Fitting a nanobody to a DUF4162 domain, one round at a time

The target is a DUF4162 domain-containing protein from unclassified Geomicrobium, and the sequence used here may be one domain of it: MNNGQQVAYGSLQQIKAAYRSRTIRIKADFSLDYLLTLNGVIDVQEEAHETRVVVQTEAIVNAVFEALHNKGNVQLFAVEEPTLHDIFIDKAGSAHA

The binder is a nanobody of 123 residues, numbered sequentially along the chain, and it starts as: QVQLVESGGGLVQAGGSLRLSCAASGSISKDNNMGWYRQAPGKERELVAAIKSNGKTVYADSVKGRFTISRDNAKNTVYLQMNSLKPEDTAVYYCNFIERLRHWPIPGAINYWGKGTPVTVSS

Computed backbone of the complex, before any changes:
Amino acid sequence: MNNGQQVAYGSLQQIKAAYRSRTIRIKADFSLDYLLTLNGVIDVQEEAHETRVVVQTEAIVNAVFEALHNKGNVQLFAVEEPTLHDIFIDKAGSAHA
Amino acid sequence: QVQLVESGGGLVQAGGSLRLSCAASGSISKDNNMGWYRQAPGKERELVAAIKSNGKTVYADSVKGRFTISRDNAKNTVYLQMNSLKPEDTAVYYCNFIERLRHWPIPGAINYWGKGTPVTVSS
């Protein structure tokens, strides 16, 4: 869209609007790969101790939660959104707070 | 820069078969998903099948038992064998590569899309 050139301006609302996606941290005793079949799920990333599910928008979070029903045990379900701090830390190459 | 080239689409009668292929060129992480999405006119793009670098697969319920996804890591190529085709399978099929992002920013993955290859299943 023509307005995409304004995304780089420093408005926090525009930055957050450009990053409308969410990462859901899930710890479960069953495979979560099937979540890729849900509309709006971008990726399912298995890590050593949890799975990160990337979704297009926050509106998809409930669909992910409902899709866990009757599949097994879920020990963690947590929704993350990015912050400007996370963006700057990644560009700078390190740091924990 | 990753470039995706699809092939294998076309016109086929119901009950027939097609094999789609998609080759990725450029530098791409080995820790990725390859997949196929489809979009019929007036509908949203939907996942058909995905395959991880370790060979794990995911299928939409509507294609389970009829479609088989596979990959050739040496050629950076993903295939979709489509058997027992139905008119409902008529769509443009898009190749997809997903590179994982281990650090912020959002989204936690980068999607790369092909231009699509049309598949028409006549009754």
């Amino acid at each position: 869209m023509n307005n995409g050139q304004q995304v780089a301006y420093g408005s926090l609302q525009q930055i957050k609007a450009a990053y409308r996606s969410r990462t859901i941290r899930i710890k479960a005793d069953f495979s979560l790969d099937y979540l890729l079949t849900l509309n709006g799920v971008i990726d399912v990333q298995e890590e050593a101790h949890e799975t990160r599910v990337v979704v297009q928008t926050e509106a998809i979070v409930n669909a992910v939660f409902e899709a866990l029903h009757n599949k097994g045990n879920v020990q963690l379900f947590a929704v993350e959104e990015p912050t400007l701090h996370d963006i700057f830390i990644d560009k700078a190459g390190s740091a924990h707070a | 820069q990753v470039q995706l080239v699809e092939s294998g689409g076309g016109l086929v009668q119901a009950g027939g078969s097609l094999r789609l292929s998609c080759a990725a060129s450029g530098s791409i992480s080995k820790d990725n998903n390859m997949g196929w999405y489809r979009q019929a006119p007036g509908k949203e793009r939907e996942l058909v099948a995905a395959i991880k670098s370790n060979g794990k697969t995911v299928y939409a319920d509507s294609v389970k038992g009829r479609f088989t996804i596979s990959r050739d890591n040496a050629k950076n190529t993903v295939y979709l064998q489509m058997n027992s085709l139905k008119p409902e399978d008529t769509a443009v099929y898009y190749c997809n590569f997903i590179e994982r992002l281990r650090h912020w920013p959002i989204p936690g993955a980068i999607n790369y899309w092909g231009k699509g290859t049309p598949v028409t299943v006549s009754s």

The site on the target is mixed. Its helices contribute Q14, A18, Y19, D33, L36 and T37. Its strands contribute T23, I42, D43, V44, Q45, E46, R52 and V54, and its loops Y9, S21, N39, V41 and E47. A binder therefore meets greasy patches (L36, I42, V44, V54) set among acidic residues (D33, D43, E46, E47). For the starting nanobody, the model does not settle on a trustworthy placement against this surface.

Every structure and ranking below is computed by a structure prediction model, and no experiment has tested any of them. Each round changes the running best, and a change is kept only if the new design ranks higher.

What happens if R100, a positively charged residue in CDR3, becomes an aromatic one, R100->Y?
Prediction: the mutant is expected to be a weaker binder, so the start remains the running best. Neither version has a placement reliable enough to read contacts from, so the structures don't explain the drop. One possible reason is the loss of a positive charge facing an acidic surface.

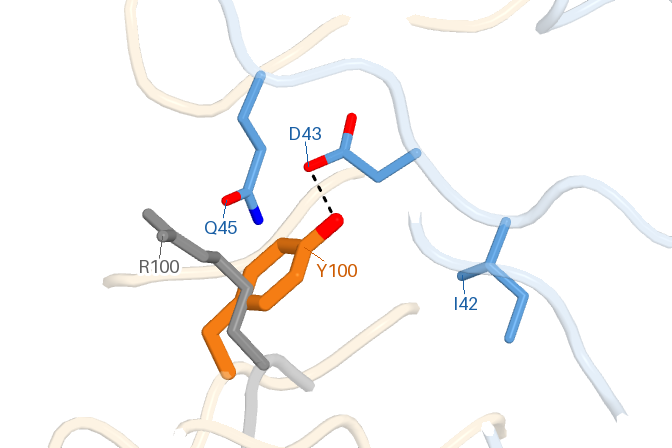
Close-up of R100->Y, with the old side chain in gray, the new one in orange and the target's I42, D43 and Q45 in blue. Each close-up shows one of several predicted models, with close polar atoms joined by dashes; some don't hold up in repeat predictions, and the text doesn't count them.

Does one extra methylene in CDR2 matter, in the mutation V58->I?
Prediction: it makes about no difference to the ranking, and V58 stays. The placement is still unresolved on both sides of the change, so there are no contacts to compare. Valine and isoleucine are both greasy and close in size, which fits a neutral result.

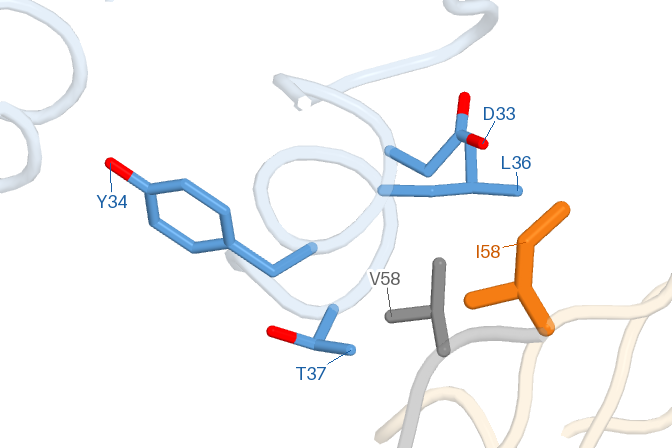
Close-up of V58->I, with the target's D33, Y34, L36 and T37.

K56, also in CDR2, is already positively charged. Does it help to swap one basic side chain for another, K56->R?
Prediction: the mutant ranks higher and becomes the running best. The old lysine had no dependable placement, while the new R56 is modelled in salt bridges with the target's D33 and E46. Arginine's broad charged group can engage two acids at once, which probably suits this acidic part of the site.

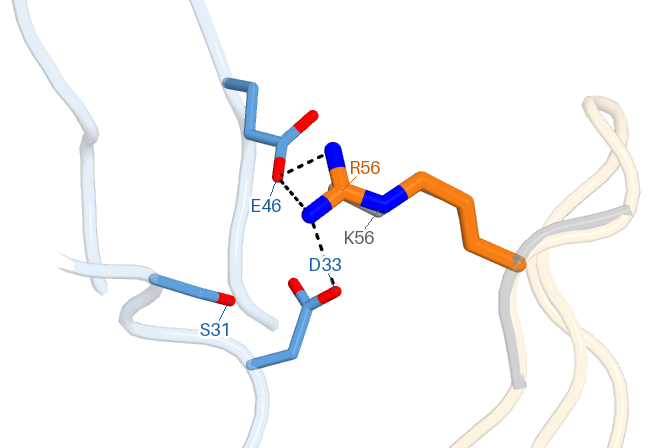
Close-up of K56->R, with the target's S31, D33 and E46.

Two mutations arrive together next: N33->K in CDR1 and N111->Q in CDR3. What does the pair do?
Prediction: the double mutant is expected to be a stronger binder, and both mutations carry forward. The binder's N33 had a hydrogen bond to the target's D43; K33 gives that up and lies against L36 and D43 instead. N111 made only slight contact with I42, and the longer Q111 rests on it more fully. Lysine offers both a long greasy stem and a positive charge, a plausible match for a leucine beside an aspartate. The two changes were never separated, so neither can claim the gain.

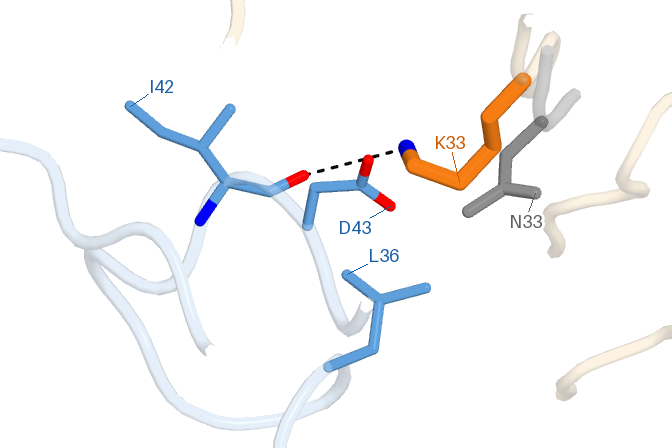
Close-up of N33->K, with the target's L36, I42 and D43.

Y59 sits near the end of CDR2. Can this large aromatic residue become a small acid, Y59->D?
Prediction: the ranking hardly moves, and Y59 stays. Tyrosine and aspartate each make only marginal contact with the target's T37, and although the nanobody shifts a little in its placement, nothing else is clearly won or lost. A side chain at the rim of the interface probably has little say in binding.

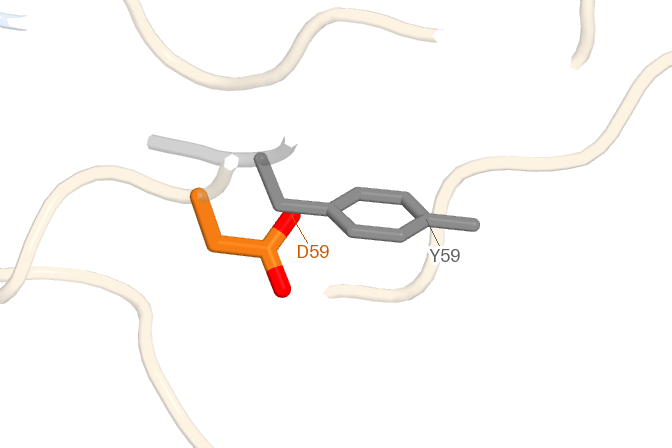
Close-up of Y59->D, where no target residue is close enough to be drawn.

A109 in CDR3 is small and lies near greasy target residues. Would filling the space with leucine help, A109->L?
Prediction: predicted binding is weaker, and A109 stays. L109 does gain firmer contact with the target's I42 and V54, where alanine only grazed I42, Q45 and V54. But the placement shifts. The binder's I98 moves from D43 to I42, R100 loses a hydrogen bond to the backbone of V44, and P107 loses one made by its own backbone to T23. The likeliest reading is that the added bulk costs more in displaced neighbors than it earns in greasy contact.

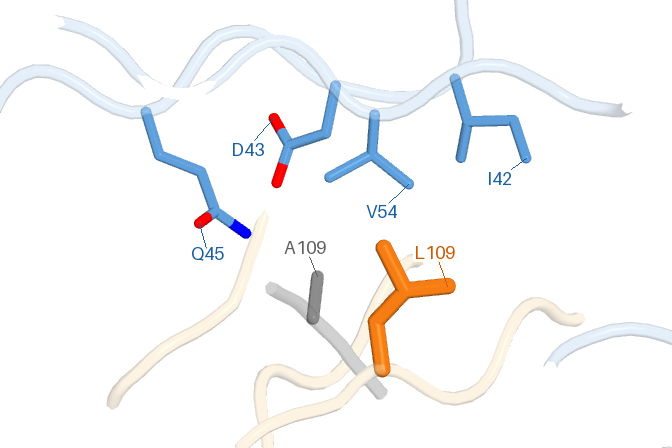
Close-up of A109->L, with the target's I42, D43, Q45 and V54.

In CDR2, K52 holds a salt bridge to the target's D33 and a hydrogen bond to the backbone of V44. Is it worth trading that charge for a large aromatic ring, K52->W?
Prediction: yes, the mutant is predicted to bind better and is the new running best. W52 spreads over D33, L36 and V44, hydrogen-bonds to D43 and keeps the bond to V44's backbone. As the placement adjusts, R56 adds a hydrogen bond to V44's backbone and closer contact with E46, and I98 settles against I42. In exchange, R100 gives up its salt bridge with D43 and its bond to V44's backbone. Tryptophan's wide surface and its ability to hydrogen-bond plausibly suit a spot that mixes greasy and polar residues.

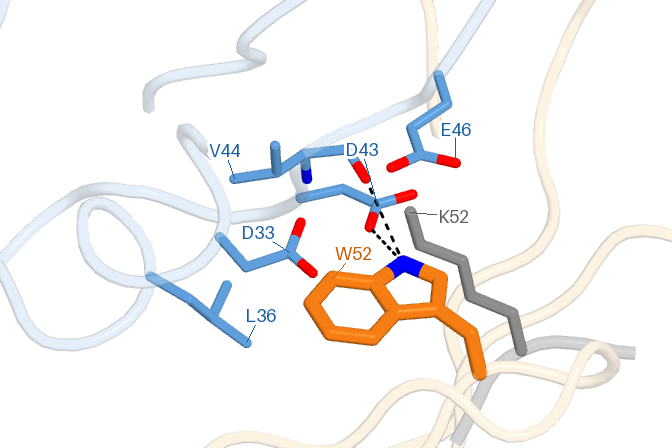
Close-up of K52->W, with the target's D33, L36, D43, V44 and E46.

G108, in CDR3, has no side chain at all. What does a branched, greasy one do there, G108->I?
Prediction: the mutant ranks lower, and glycine stays. G108's backbone had a hydrogen bond to the target's Q45; with I108 that is gone, replaced by a faint contact with A18. R100 also loses its bond to E46's backbone and its contact with E47, while I106 picks up D86. A bulky residue probably cannot sit as close to the target here as glycine does.

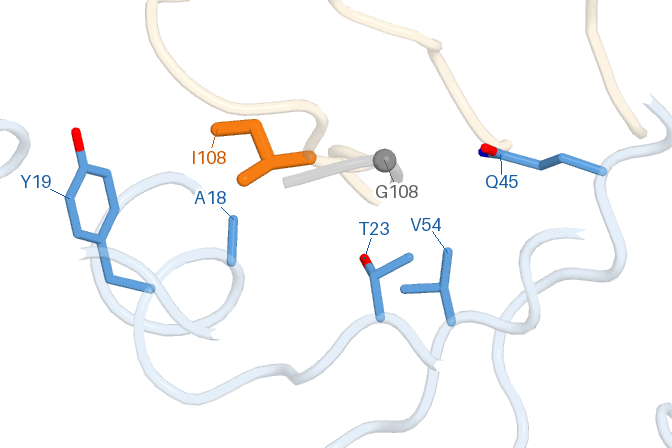
Close-up of G108->I, with the target's A18, Y19, T23, Q45 and V54.

I106, two positions earlier in the loop, only skims the target's Y19. Does stiffening the chain with proline matter, I106->P?
Prediction: the design ranks about level, so I106 is kept. P106 trades the glancing touch on Y19 for an equally light one on E80, and R100 loses its hydrogen bond to E46's backbone. That loss doesn't show in the ranking, and the contacts don't say why.

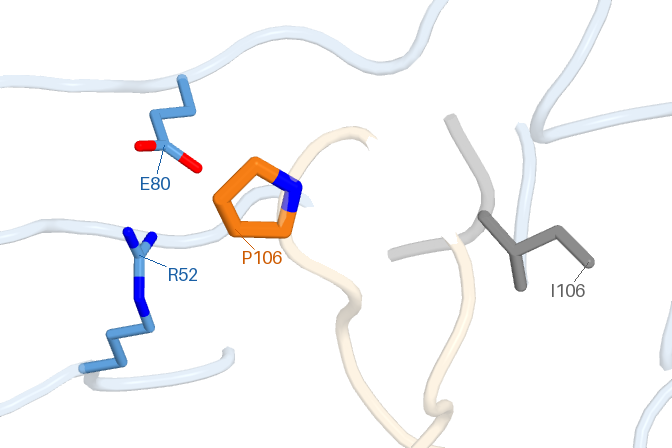
Close-up of I106->P, with the target's R52 and E80.

And if the same residue simply changes its greasy shape, I106->L?
Prediction: again there is no real change, and I106 remains. L106 leaves Y19 and sits more firmly against Y9, yet the ranking doesn't follow. Contact at this position seems to count for little.

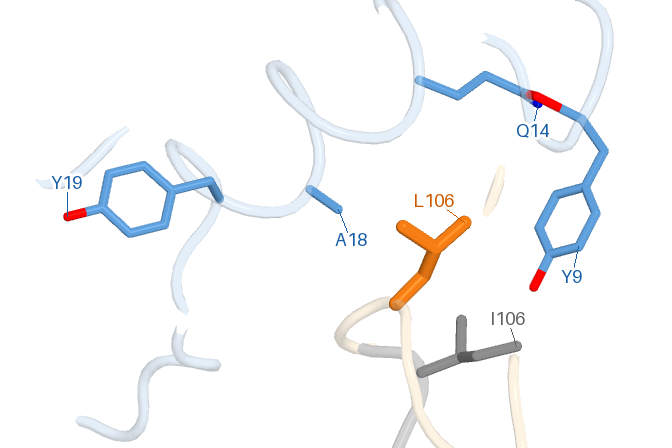
Close-up of I106->L, with the target's Y9, Q14, A18 and Y19.

A50 is a small residue at the start of CDR2. Can it become a longer, negatively charged one, A50->E?
Prediction: predicted binding is far weaker, and A50 stays. Alanine just touches the target's L36; with E50, the model no longer finds a placement it trusts. A negative charge beside a leucine, on a surface already rich in acids, is a likely cause.

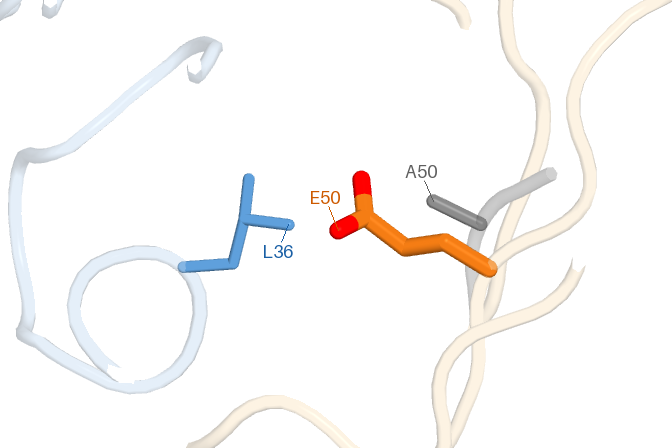
Close-up of A50->E, with the target's L36.

I98 in CDR3 lies against the target's I42 and D43. Would a larger aromatic side chain do more, I98->F?
Prediction: the mutant is expected to be a weaker binder, and I98 stays. F98 keeps both contacts and adds V54, and Y112 gains Q14. Elsewhere, W52 loses its contact with D33, and R100 loses both E47's surface and the bond to E46's backbone. As with leucine at 109, extra greasy bulk seems to disturb better-placed neighbors.

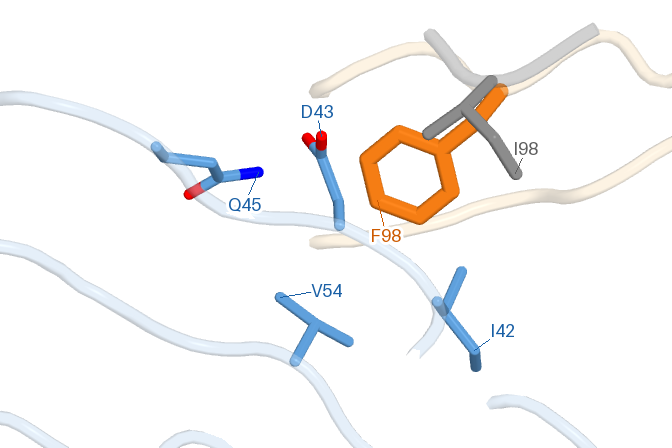
Close-up of I98->F, with the target's I42, D43, Q45 and V54.

Q111 rests on the target's I42. Would a greasier side chain of similar length suit it better, Q111->M?
Prediction: no, the mutant ranks lower, and Q111 stays. M111 still covers I42, but the hydrogen bond from this residue's backbone to Q14 disappears, as does R100's bond to E46's backbone. The lost polar contacts probably outweigh whatever the greasier side chain brings.

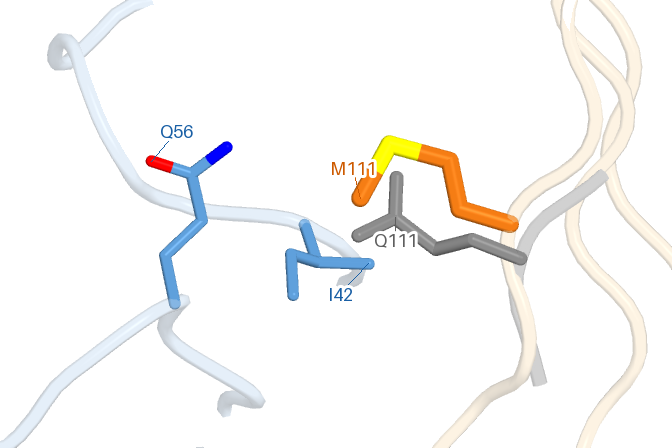
Close-up of Q111->M, with the target's I42 and Q56.

Back to glycine 108: does a flexible side chain fare differently from a branched one, G108->M?
Prediction: this too is predicted to bind worse, and glycine stays. The backbone bond to Q45 is lost again, and M108 only brushes A18, Q45, P82 and I87. The placement shifts, with R100 turning from E46 and E47 to D43 and V44's backbone, and I106 meeting E80. Size, rather than branching, looks like the problem.

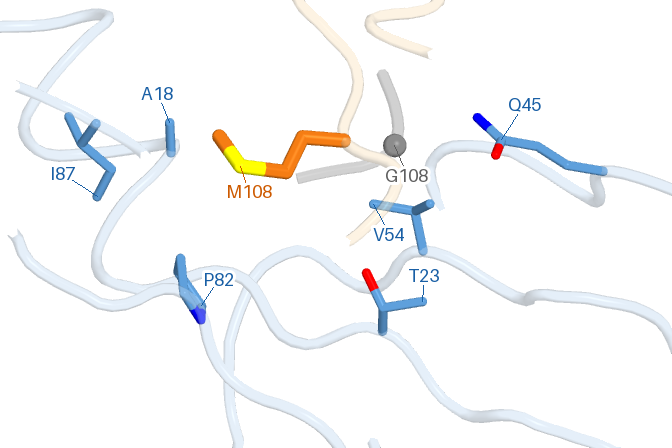
Close-up of G108->M, with the target's A18, T23, Q45, V54, P82 and I87.

K33 in CDR1 lies along the target's L36 and D43 and hydrogen-bonds to I42's backbone. What if its charge is reversed, K33->D?
Prediction: the mutant ranks far lower, and K33 stays. The binder's D33 gains a hydrogen bond to Q45 but sits close to the target's D43, acid facing acid. The placement shifts: W52 loses its bond to D43, R56 its contact with E46, and V58 its contact with the target's D33, while R100 gains a salt bridge with D43. Repulsion between like charges is the natural inference.

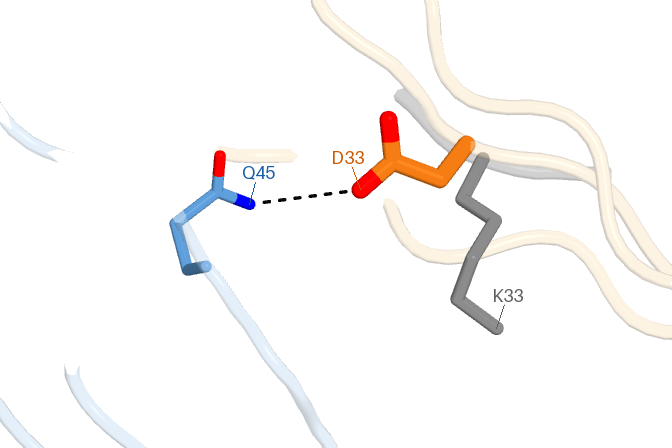
Close-up of K33->D, with the target's Q45.

Finally, two CDR2 residues shrink together, W52->I + R56->T. How much rests on the pair?
Prediction: a great deal, since predicted binding is far weaker and both originals stay. I52 keeps only a slight touch on V44, and T56 barely reaches D33, so the aromatic surface, the salt bridges to D33 and E46 and several hydrogen bonds all go. R100 moves to D43 and V44's backbone, which doesn't make up for it. This round can't divide the blame between the two.

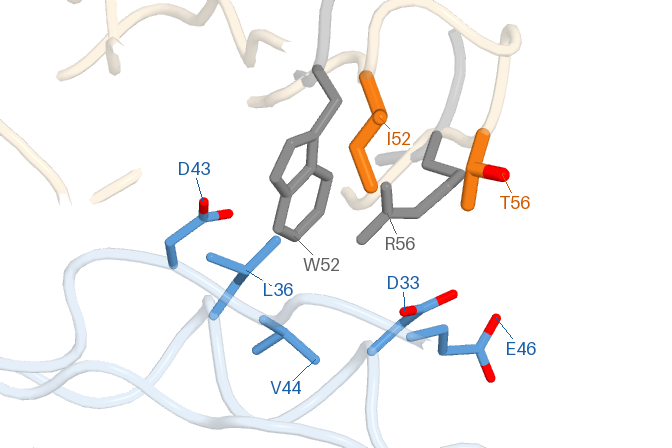
Close-up of W52->I + R56->T, with the target's D33, L36, D43, V44 and E46.

The overall best is therefore the design carrying K56->R, N33->K, N111->Q and K52->W. It ranks far above the start, and its modelled placement is now a confident one: QVQLVESGGGLVQAGGSLRLSCAASGSISKDNKMGWYRQAPGKERELVAAIWSNGRTVYADSVKGRFTISRDNAKNTVYLQMNSLKPEDTAVYYCNFIERLRHWPIPGAIQYWGKGTPVTVSS

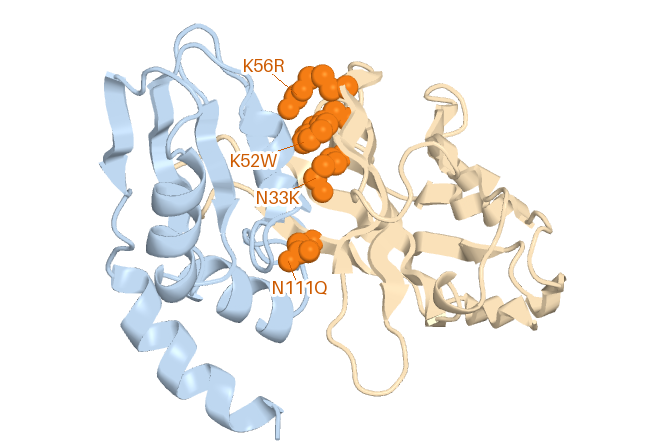
The whole final complex, with the target in pale blue, the binder in pale orange and the side chains that differ from the start as orange spheres.

What does this target want from a binder? The predictions favor a CDR2 that pairs a broad aromatic residue at 52, lying over D33, L36 and V44, with an arginine at 56 reaching D33 and E46. Each ranked higher when introduced alone. At 33, they favor a long, basic side chain over an acid, though lysine's edge over the original asparagine was only seen alongside N111->Q. Position 50 should stay small and uncharged.

In CDR3, the predictions favor a fit that isn't overfilled: glycine at 108, alanine at 109 and isoleucine at 98 all outrank the bulkier residues tried. Glutamine at 111 outranks methionine, but its advantage over asparagine remains untested on its own. Arginine at 100 suits the acidic surface, meeting E47 and E46's backbone in the final model, though its one replacement was judged before the placement was reliable. Positions 59 and 106 look tolerant, as does 58 between valine and isoleucine, with the same caution about timing. Above all, avoid placing acids against this acidic site, and don't assume that more greasy contact means stronger predicted binding.